Student: Which surface does the binder cover on this DUF3298 domain-containing protein from Jeotgalicoccus?

The target is: MIFANGDKVITYQDDASVIKNIKAQYDQEALKVNNPYIGEVAFTKNTVSFYYDPVEVMENENTIEPANYIISIVEPMLDSVSEGK

The starting minibinder is: GEEVETRTRTRRYENYTFTKTITLVGDTLTVNITVYDEETGEEYVLLDSNGPPAPYDLDETLDAIVRLFRRRGILRLIRQ

In silico complex, binder last:
Amino acid sequence: MIFANGDKVITYQDDASVIKNIKAQYDQEALKVNNPYIGEVAFTKNTVSFYYDPVEVMENENTIEPANYIISIVEPMLDSVSEGK
Amino acid sequence: GEEVETRTRTRRYENYTFTKTITLVGDTLTVNITVYDEETGEEYVLLDSNGPPAPYDLDETLDAIVRLFRRRGILRLIRQ
């Protein structure tokens, strides 16, 4: 499940085993989070959260819904990494 | 008692009213952004989020939305 958590964070929530796999690939640089708007990436047991700059997204992408833009970037990547797809 | 904090910011441009509401109740952060068309009575929800505590801003996002509305036109942006 992917959702906006406030106006500066996008969070992906899944089973702990899925999150552990994503983190392992992220730590080994097998997962590339290469977007100019995304800064920190933070993990908990059941989540990964992507911190972004909503003002930069709005100004550069001409959107008033920057969270939706960020979701469109990260969701396909996360779907390709999580097993059982 | 229960700790509840609410912050509201409002901007107006032409017939549109932009409202950002931030509520923190316990471990739940809610950020809501709406635009209301005073001429038609229509309301558009630009953001409605709920989750654990996370960073947020009070003014910058709302100011950017209003700047884009001024620059690009209102209906085209809302209906994207």

Tutor: It covers the target's early strand and loop around Ala4 to Asp7, a helix bearing Val55, Met58 and Glu59, and a loop with Asn62 and Ile64. All structures and outcomes here are computed, and none is confirmed by experiment. Changes are always in the binder, and each round is compared with the parent sequence, the best so far.

Student: What comes of Asp57 to Glu, Phe69 to Tyr and Leu77 to Ala? Asp57 sits near the target's like-charged Asp7, and the other two touch its Ile64.

Tutor: Predicted binding is about the same, so the parent stays. Glu57 bonds with target Asp7 and Lys8, and Tyr69 still meets Ile64, but Ala77 loses contact. Gain and loss may cancel.

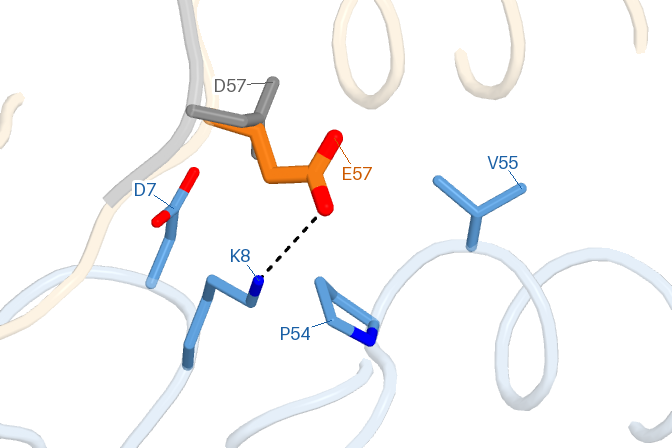
Asp57 to Glu near target Asp7 and Lys8, with the old side chain gray, the new one orange and target residues blue. These views use one predicted model apiece and draw its polar contacts as dashes; the text goes by what most predictions agree on, which may be fewer bonds.

Student: And Asn50 to Ile, Glu60 to Asp, Arg76 to Glu and Ile78 to Leu? Asn50 grazes target Phe3 to Asn5, Glu60 brushes Val55, Ile78 skims Ile64, and Arg76 has no steady partner.

Tutor: Predicted affinity rises, and all four are carried forward. Asp60, on the first helix, forms a salt bridge with target Lys8 and rests against Val55. That may outweigh its nearness to Asp7, though no change is isolated.

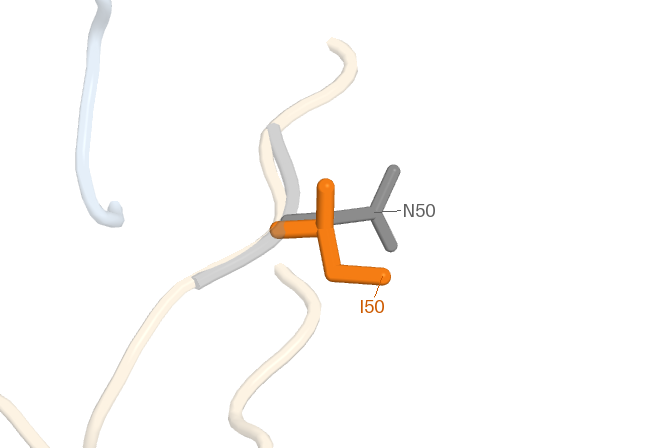
Asn50 to Ile, with no target residue near enough to draw.

Student: Next come Ala54 to Lys, Ala64 to Glu and Arg71 to Met. Ala54 grazes target Asn5 and Val9, Ala64 lies against Val55 and Met58, and Arg71 pairs with Glu59.

Tutor: The variant scores far below the parent, with no reliable placement on the target. Plausibly Glu64 puts charge against a nonpolar patch, while Met71 cannot form the salt bridge.

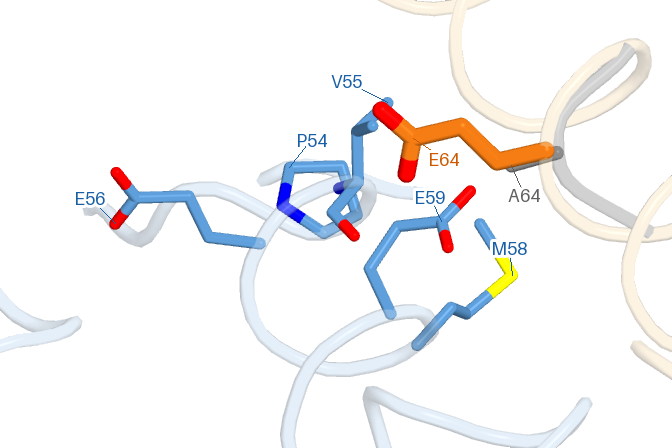
Ala64 to Glu, overlaid on the parent's pose near target Val55, Met58 and Glu59.

Student: What about Pro52 to Leu and Pro55 to Arg? In the binder's loop, Pro52 touches target Asn5, with a backbone hydrogen bond, and Pro55 meets Tyr51.

Tutor: Predicted binding is much weaker, and the arrangement is uncertain. Prolines restrict the backbone, so these may hold the loop in shape.

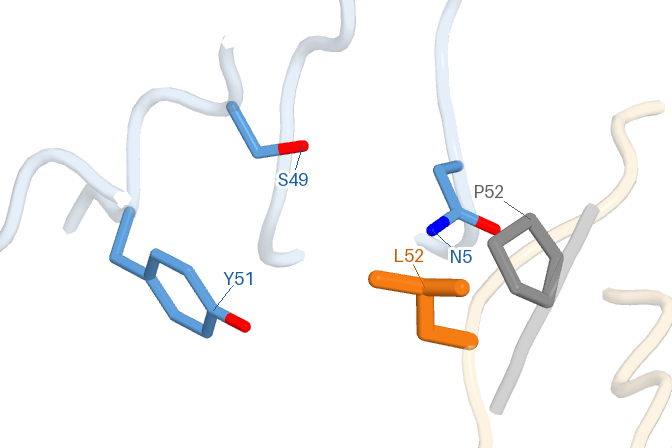
Pro52 to Leu, overlaid on the parent's pose near target Asn5 and Tyr51.

Student: Take Leu68 to Phe and Arg71 to Tyr. Leu68 nestles against target Met58 and Ile64, and Arg71 bridges to Glu59.

Tutor: The modelled interaction gets far weaker. Phe68 keeps target Met58 but trades Ile64 for Asn62 and Thr63, and Tyr71 finds no steady partner. An oversized ring, the lost salt bridge or both could be responsible.

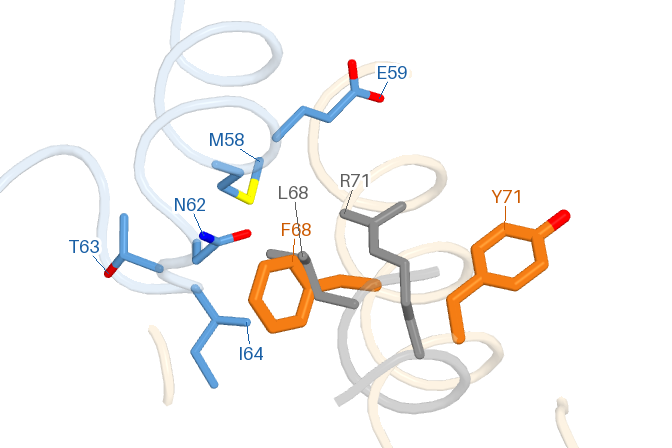
Leu68 to Phe and Arg71 to Tyr near target Met58, Glu59 and Ile64.

Student: How about Leu46 to Ile, Leu47 to Val, Ile50 to Thr and Pro52 to Leu? In order, they contact target Ile64, Asp7, Phe3 and Ala4 lightly, and Asn5.

Tutor: Predicted affinity falls sharply. Yet the contacts mostly survive: Leu52 stops resting against target Asn5 but keeps the backbone bond. So small a difference doesn't explain the drop.

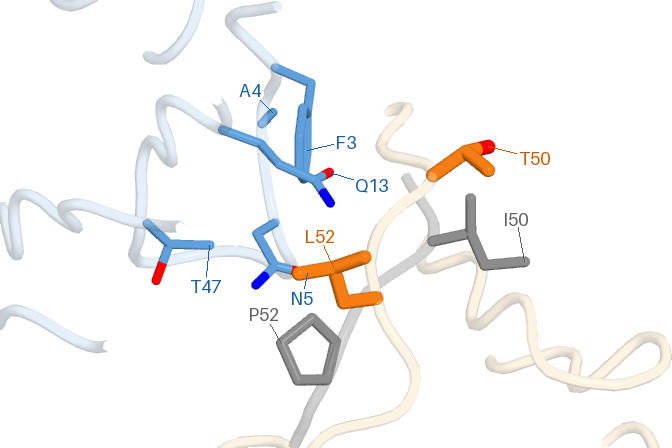
Pro52 to Leu and Ile50 to Thr near target Phe3, Ala4 and Asn5.

Student: And Leu68 to Val with Arg72 to Tyr? Leu68 covers target Met58 and Ile64, while Arg72 hydrogen-bonds to Asn62.

Tutor: It scores level with the parent, which stays. Val68 keeps both partners and adds target Asn62, and Tyr72 preserves the hydrogen bond. Apparently a smaller aliphatic residue suffices at 68, and 72 needs no charge.

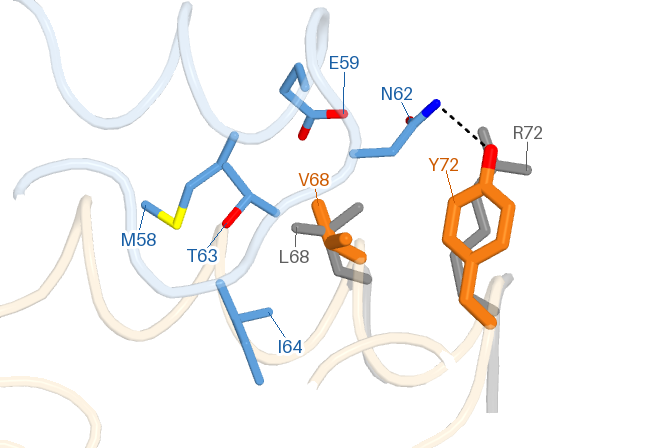
Leu68 to Val and Arg72 to Tyr near target Met58, Asn62 and Ile64.

Student: Consider Ser49 to Pro, Phe69 to Ser, Arg71 to Glu and Leu77 to Lys. Ser49 touches target Ala4 and hydrogen-bonds to Gly6's backbone, Phe69 and Leu77 flank Ile64, and Arg71 pairs with Glu59.

Tutor: This is predicted to bind far more weakly, without a settled position. Proline could distort the binder's strand, Glu71 could repel target Glu59, and Ile64 would lose nonpolar neighbors.

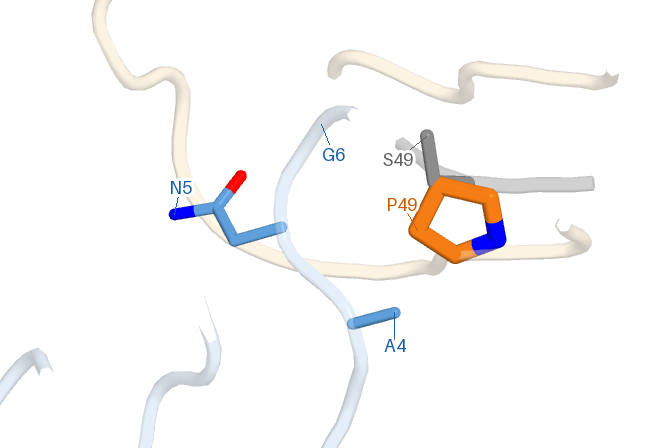
Ser49 to Pro near target Ala4, Asn5 and Gly6.

Student: What of Leu46 to Ile, Leu47 to Arg, Pro53 to Ile and Tyr56 to Trp? The leucines meet target Ile64 and Asp7 respectively; Pro53 grazes Asn5, and Tyr56 brushes Lys8.

Tutor: Predicted binding is far weaker, with no dependable complex. Arginine near target Asp7 sounds attractive, but Leu47's shape may matter more. The four changes can't be separated.

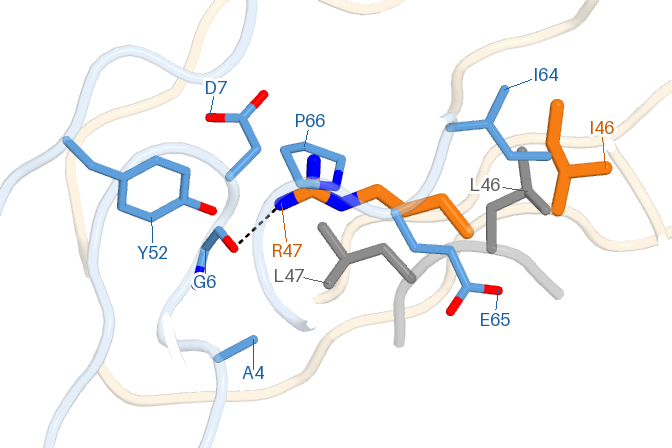
Leu47 to Arg and Leu46 to Ile near target Asp7 and Ile64.

Student: Now Pro52 to Leu with Thr61 to Ile? Pro52 lies against target Asn5; Thr61 hydrogen-bonds to Asp7 and touches Pro54 and Met58.

Tutor: It scores well below the parent, and its placement is unclear. Isoleucine lacks the hydroxyl that suits target Asp7, but Leu52 also appears in earlier large losses, so either may be at fault.

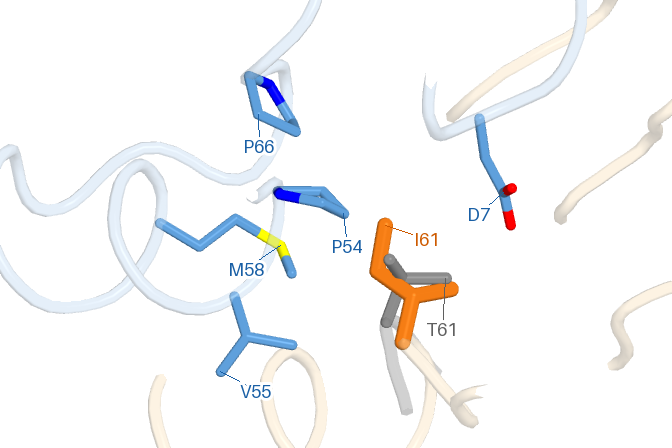
Thr61 to Ile near target Asp7, Pro54 and Met58.

Student: Then Ile33 to Arg, Ala64 to Asp and Phe69 to Ile? Ile33 skims target Asp7, Ala64 faces Val55 and Met58, and Phe69 touches Ile64.

Tutor: Predicted affinity falls steeply, and no trustworthy arrangement emerges. Again an acid would face the target's nonpolar helix surface, and Arg33 might disturb the binder's core.

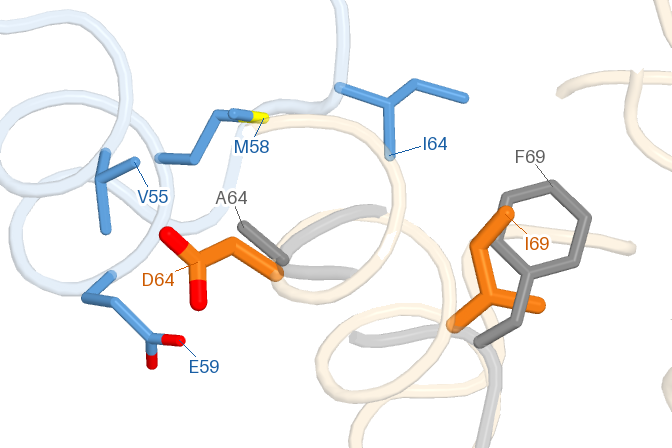
Ala64 to Asp and Phe69 to Ile, overlaid on the parent's pose near target Val55, Met58 and Ile64.

Student: What follows from Gly51 to Ala, Pro52 to Asp, Leu68 to Lys and Leu77 to Tyr? The first two adjoin target Asn5, Gly51 only lightly; both leucines touch Ile64, and Leu68 also Met58.

Tutor: The modelled interaction gets much weaker, leaving the binding mode undefined. Lys68 would bring charge between nonpolar target residues, and the binder's loop may lose its shape.

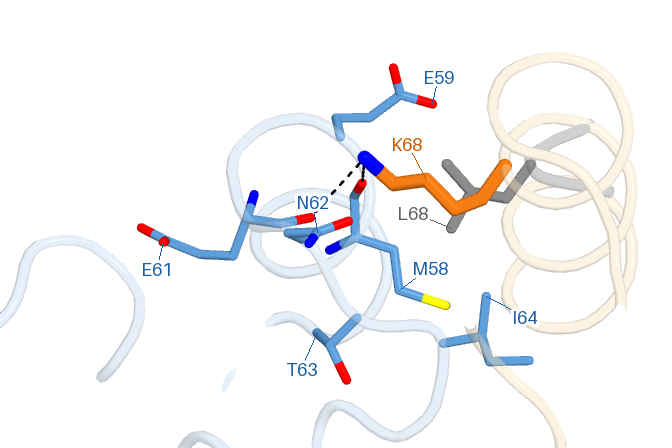
Leu68 to Lys near target Met58 and Ile64.

Student: And the binder's Arg7 to Glu and Ile74 to Pro? Neither has steady contact with the target.

Tutor: The pair is predicted to bind more tightly and joins the parent sequence. Neither new residue contacts the target steadily. Binder Leu46 gains target Glu65, while binder Ile65 loses Met58. The contacts don't explain the gain; perhaps the fold adjusts.

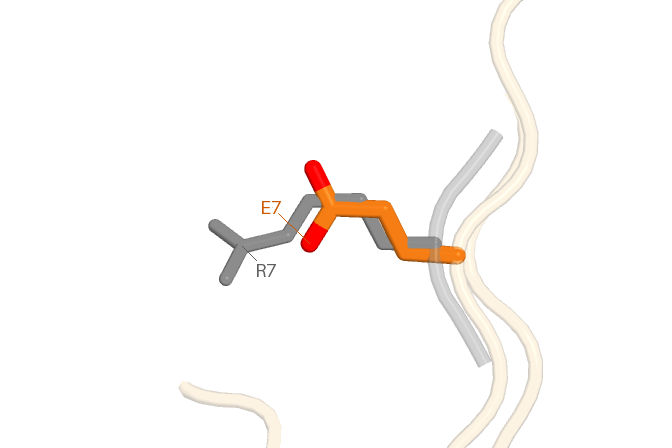
Arg7 to Glu in the binder, with no target residue within drawing range.

Student: How do Ile50 to Asn, Ala54 to His and Asp60 to Glu fare? Ile50 grazes target Phe3 to Asn5, Ala54 brushes Asn5 and Val9, and Asp60 meets Lys8 and Val55, near Asp7.

Tutor: They score far below the parent. Glu60 keeps the salt bridge, and His54 hydrogen-bonds to target Asn5's backbone, but binder Pro55 loses Tyr51. Histidine may displace the loop, or undoing two earlier changes may cost something.

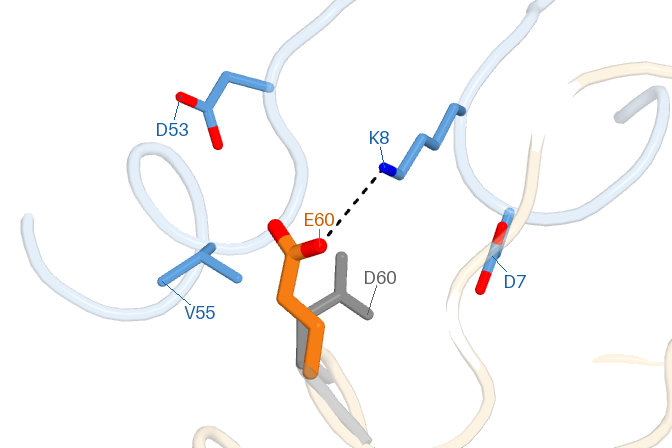
Asp60 to Glu near target Asp7, Lys8 and Val55.

Student: Suppose Lys20 to Asn, Leu47 to Val, Ser49 to Thr and Pro52 to Asp. Lys20 forms a salt bridge with target Asp7, which Leu47 also touches; Ser49 meets Ala4 and Gly6, and Pro52 meets Asn5.

Tutor: Predicted binding is much weaker, with the binder's position in doubt. Target Asp7 would lose its charge partner, and branched Thr49 might crowd Gly6.

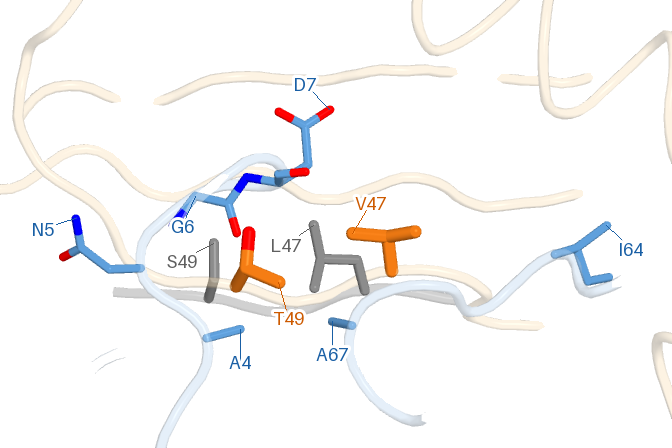
Ser49 to Thr and Leu47 to Val, overlaid on the parent's pose near target Ala4, Gly6 and Asp7.

Student: What about Leu47 to Pro, Ser49 to Arg and Pro55 to Ala? They touch target Asp7, Ala4 and Gly6, and Tyr51, respectively.

Tutor: Predicted affinity falls a long way. Ala55 makes backbone bonds with target Asp7 and Lys8, and Pro47 shifts to Glu65. However, binder Lys20 and Val31 both lose Asp7, and Arg49 lacks serine's bond to Gly6. The target's loop seems to be gripped differently, and the new bonds apparently don't compensate.

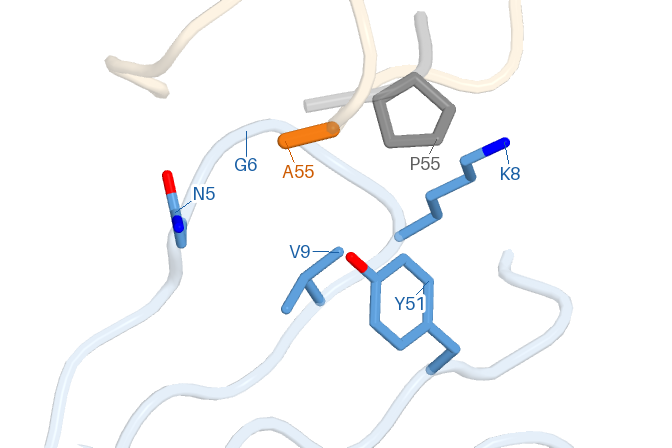
Pro55 to Ala near target Asn5, Lys8 and Tyr51.

Student: And Lys20 to Tyr, Pro52 to Leu, Pro55 to Asp and Thr61 to Asp? Lys20 and Thr61 both bond to target Asp7; the prolines meet Asn5 and Tyr51.

Tutor: The variant is predicted to bind much more weakly and cannot be placed reliably. Removing a positive charge and adding acids near target Asp7 probably turns attraction into repulsion.

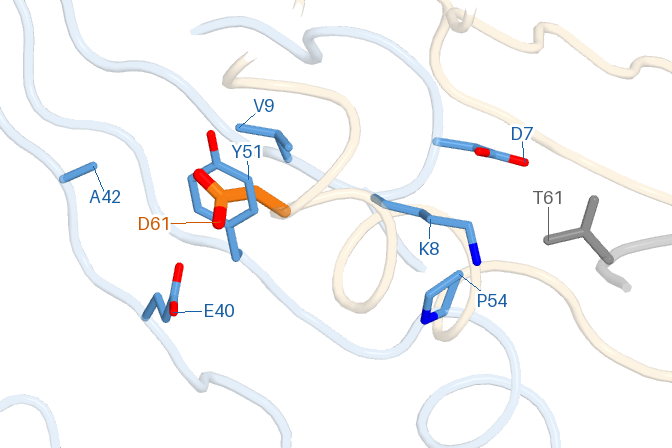
Thr61 to Asp, overlaid on the parent's pose near target Asp7, Lys8 and Pro54.

Student: Take Ala64 to Met, Phe69 to Arg and Arg71 to Gly. Ala64 faces target Val55 and Met58, Phe69 touches Ile64, and Arg71 bonds with Glu59 and Asn62.

Tutor: The modelled interaction gets far weaker, with no convincing fit. Methionine is nonpolar, so size may be the trouble at 64, as it could be with the acids. Gly71 also gives up arginine's bonds and may loosen the helix.

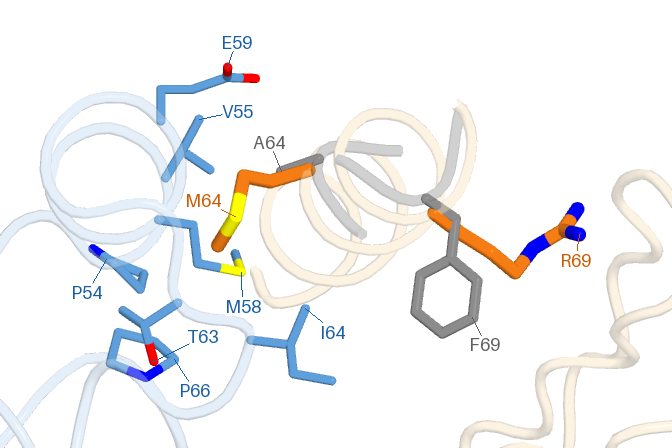
Ala64 to Met and Phe69 to Arg, overlaid on the parent's pose near target Val55, Met58 and Ile64.

Student: What of Phe18 to Val, Ile22 to Val and Leu29 to Gln? All lie in the binder's strands, without steady target contacts.

Tutor: Predicted binding is stronger, and all three are kept, though they still have no steady partner. Binder Ile50 gains backbone hydrogen bonding with target Ala4, and Leu78 settles against Ile64. Meanwhile Ser49 loses its bond to Gly6, and Pro52 and Pro55 lose their contacts. The sheet may shift to pair better with the target's strand.

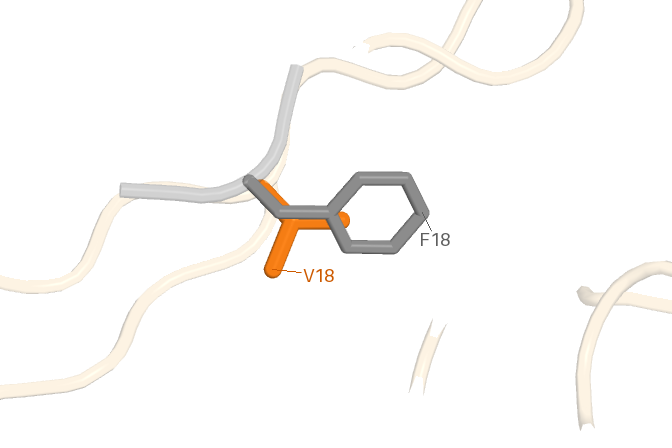
Phe18 to Val, with no target residue close enough to show.

Student: Which design is best overall?

Tutor: That one, which scores far above the start and has a confidently predicted interface: GEEVETETRTRRYENYTVTKTVTLVGDTQTVNITVYDEETGEEYVLLDSIGPPAPYDLDDTLDAIVRLFRRRGPLELLRQ

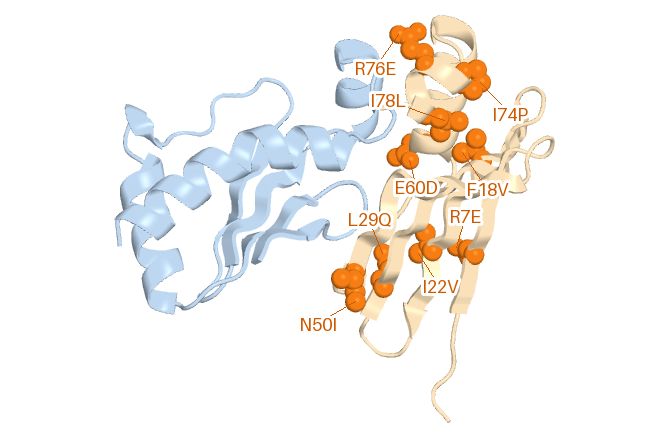
The final complex, target pale blue and binder pale orange, with side chains that differ from the start as orange spheres.

Student: So what does this target want?

Tutor: The predictions favor nonpolar cover for target Val55, Met58 and Ile64: a small binder Ala64, leucine or valine at 68, and Leu46, Ile65, Leu77 and Leu78 around them. They favor matched charges, with binder Lys20 facing target Asp7, Asp60 facing Lys8, and Arg67 and Arg71 facing Glu59. Along the target's early strand and loop, they favor binder Val31, Leu47, a small Ser49 and backbone pairing at 50. Binder Thr61 rests against target Pro54 and Met58, and either arginine or tyrosine at 72 suits Asn62.

They disfavor charge or bulk at binder positions 64 and 68, prolines in the contacting strand, and replacing Lys20, Pro52, Thr61 or Arg71. Since changes always come in groups, each of these is an inference. Positions away from the interface deserve attention too, as changes there alone can raise predicted affinity.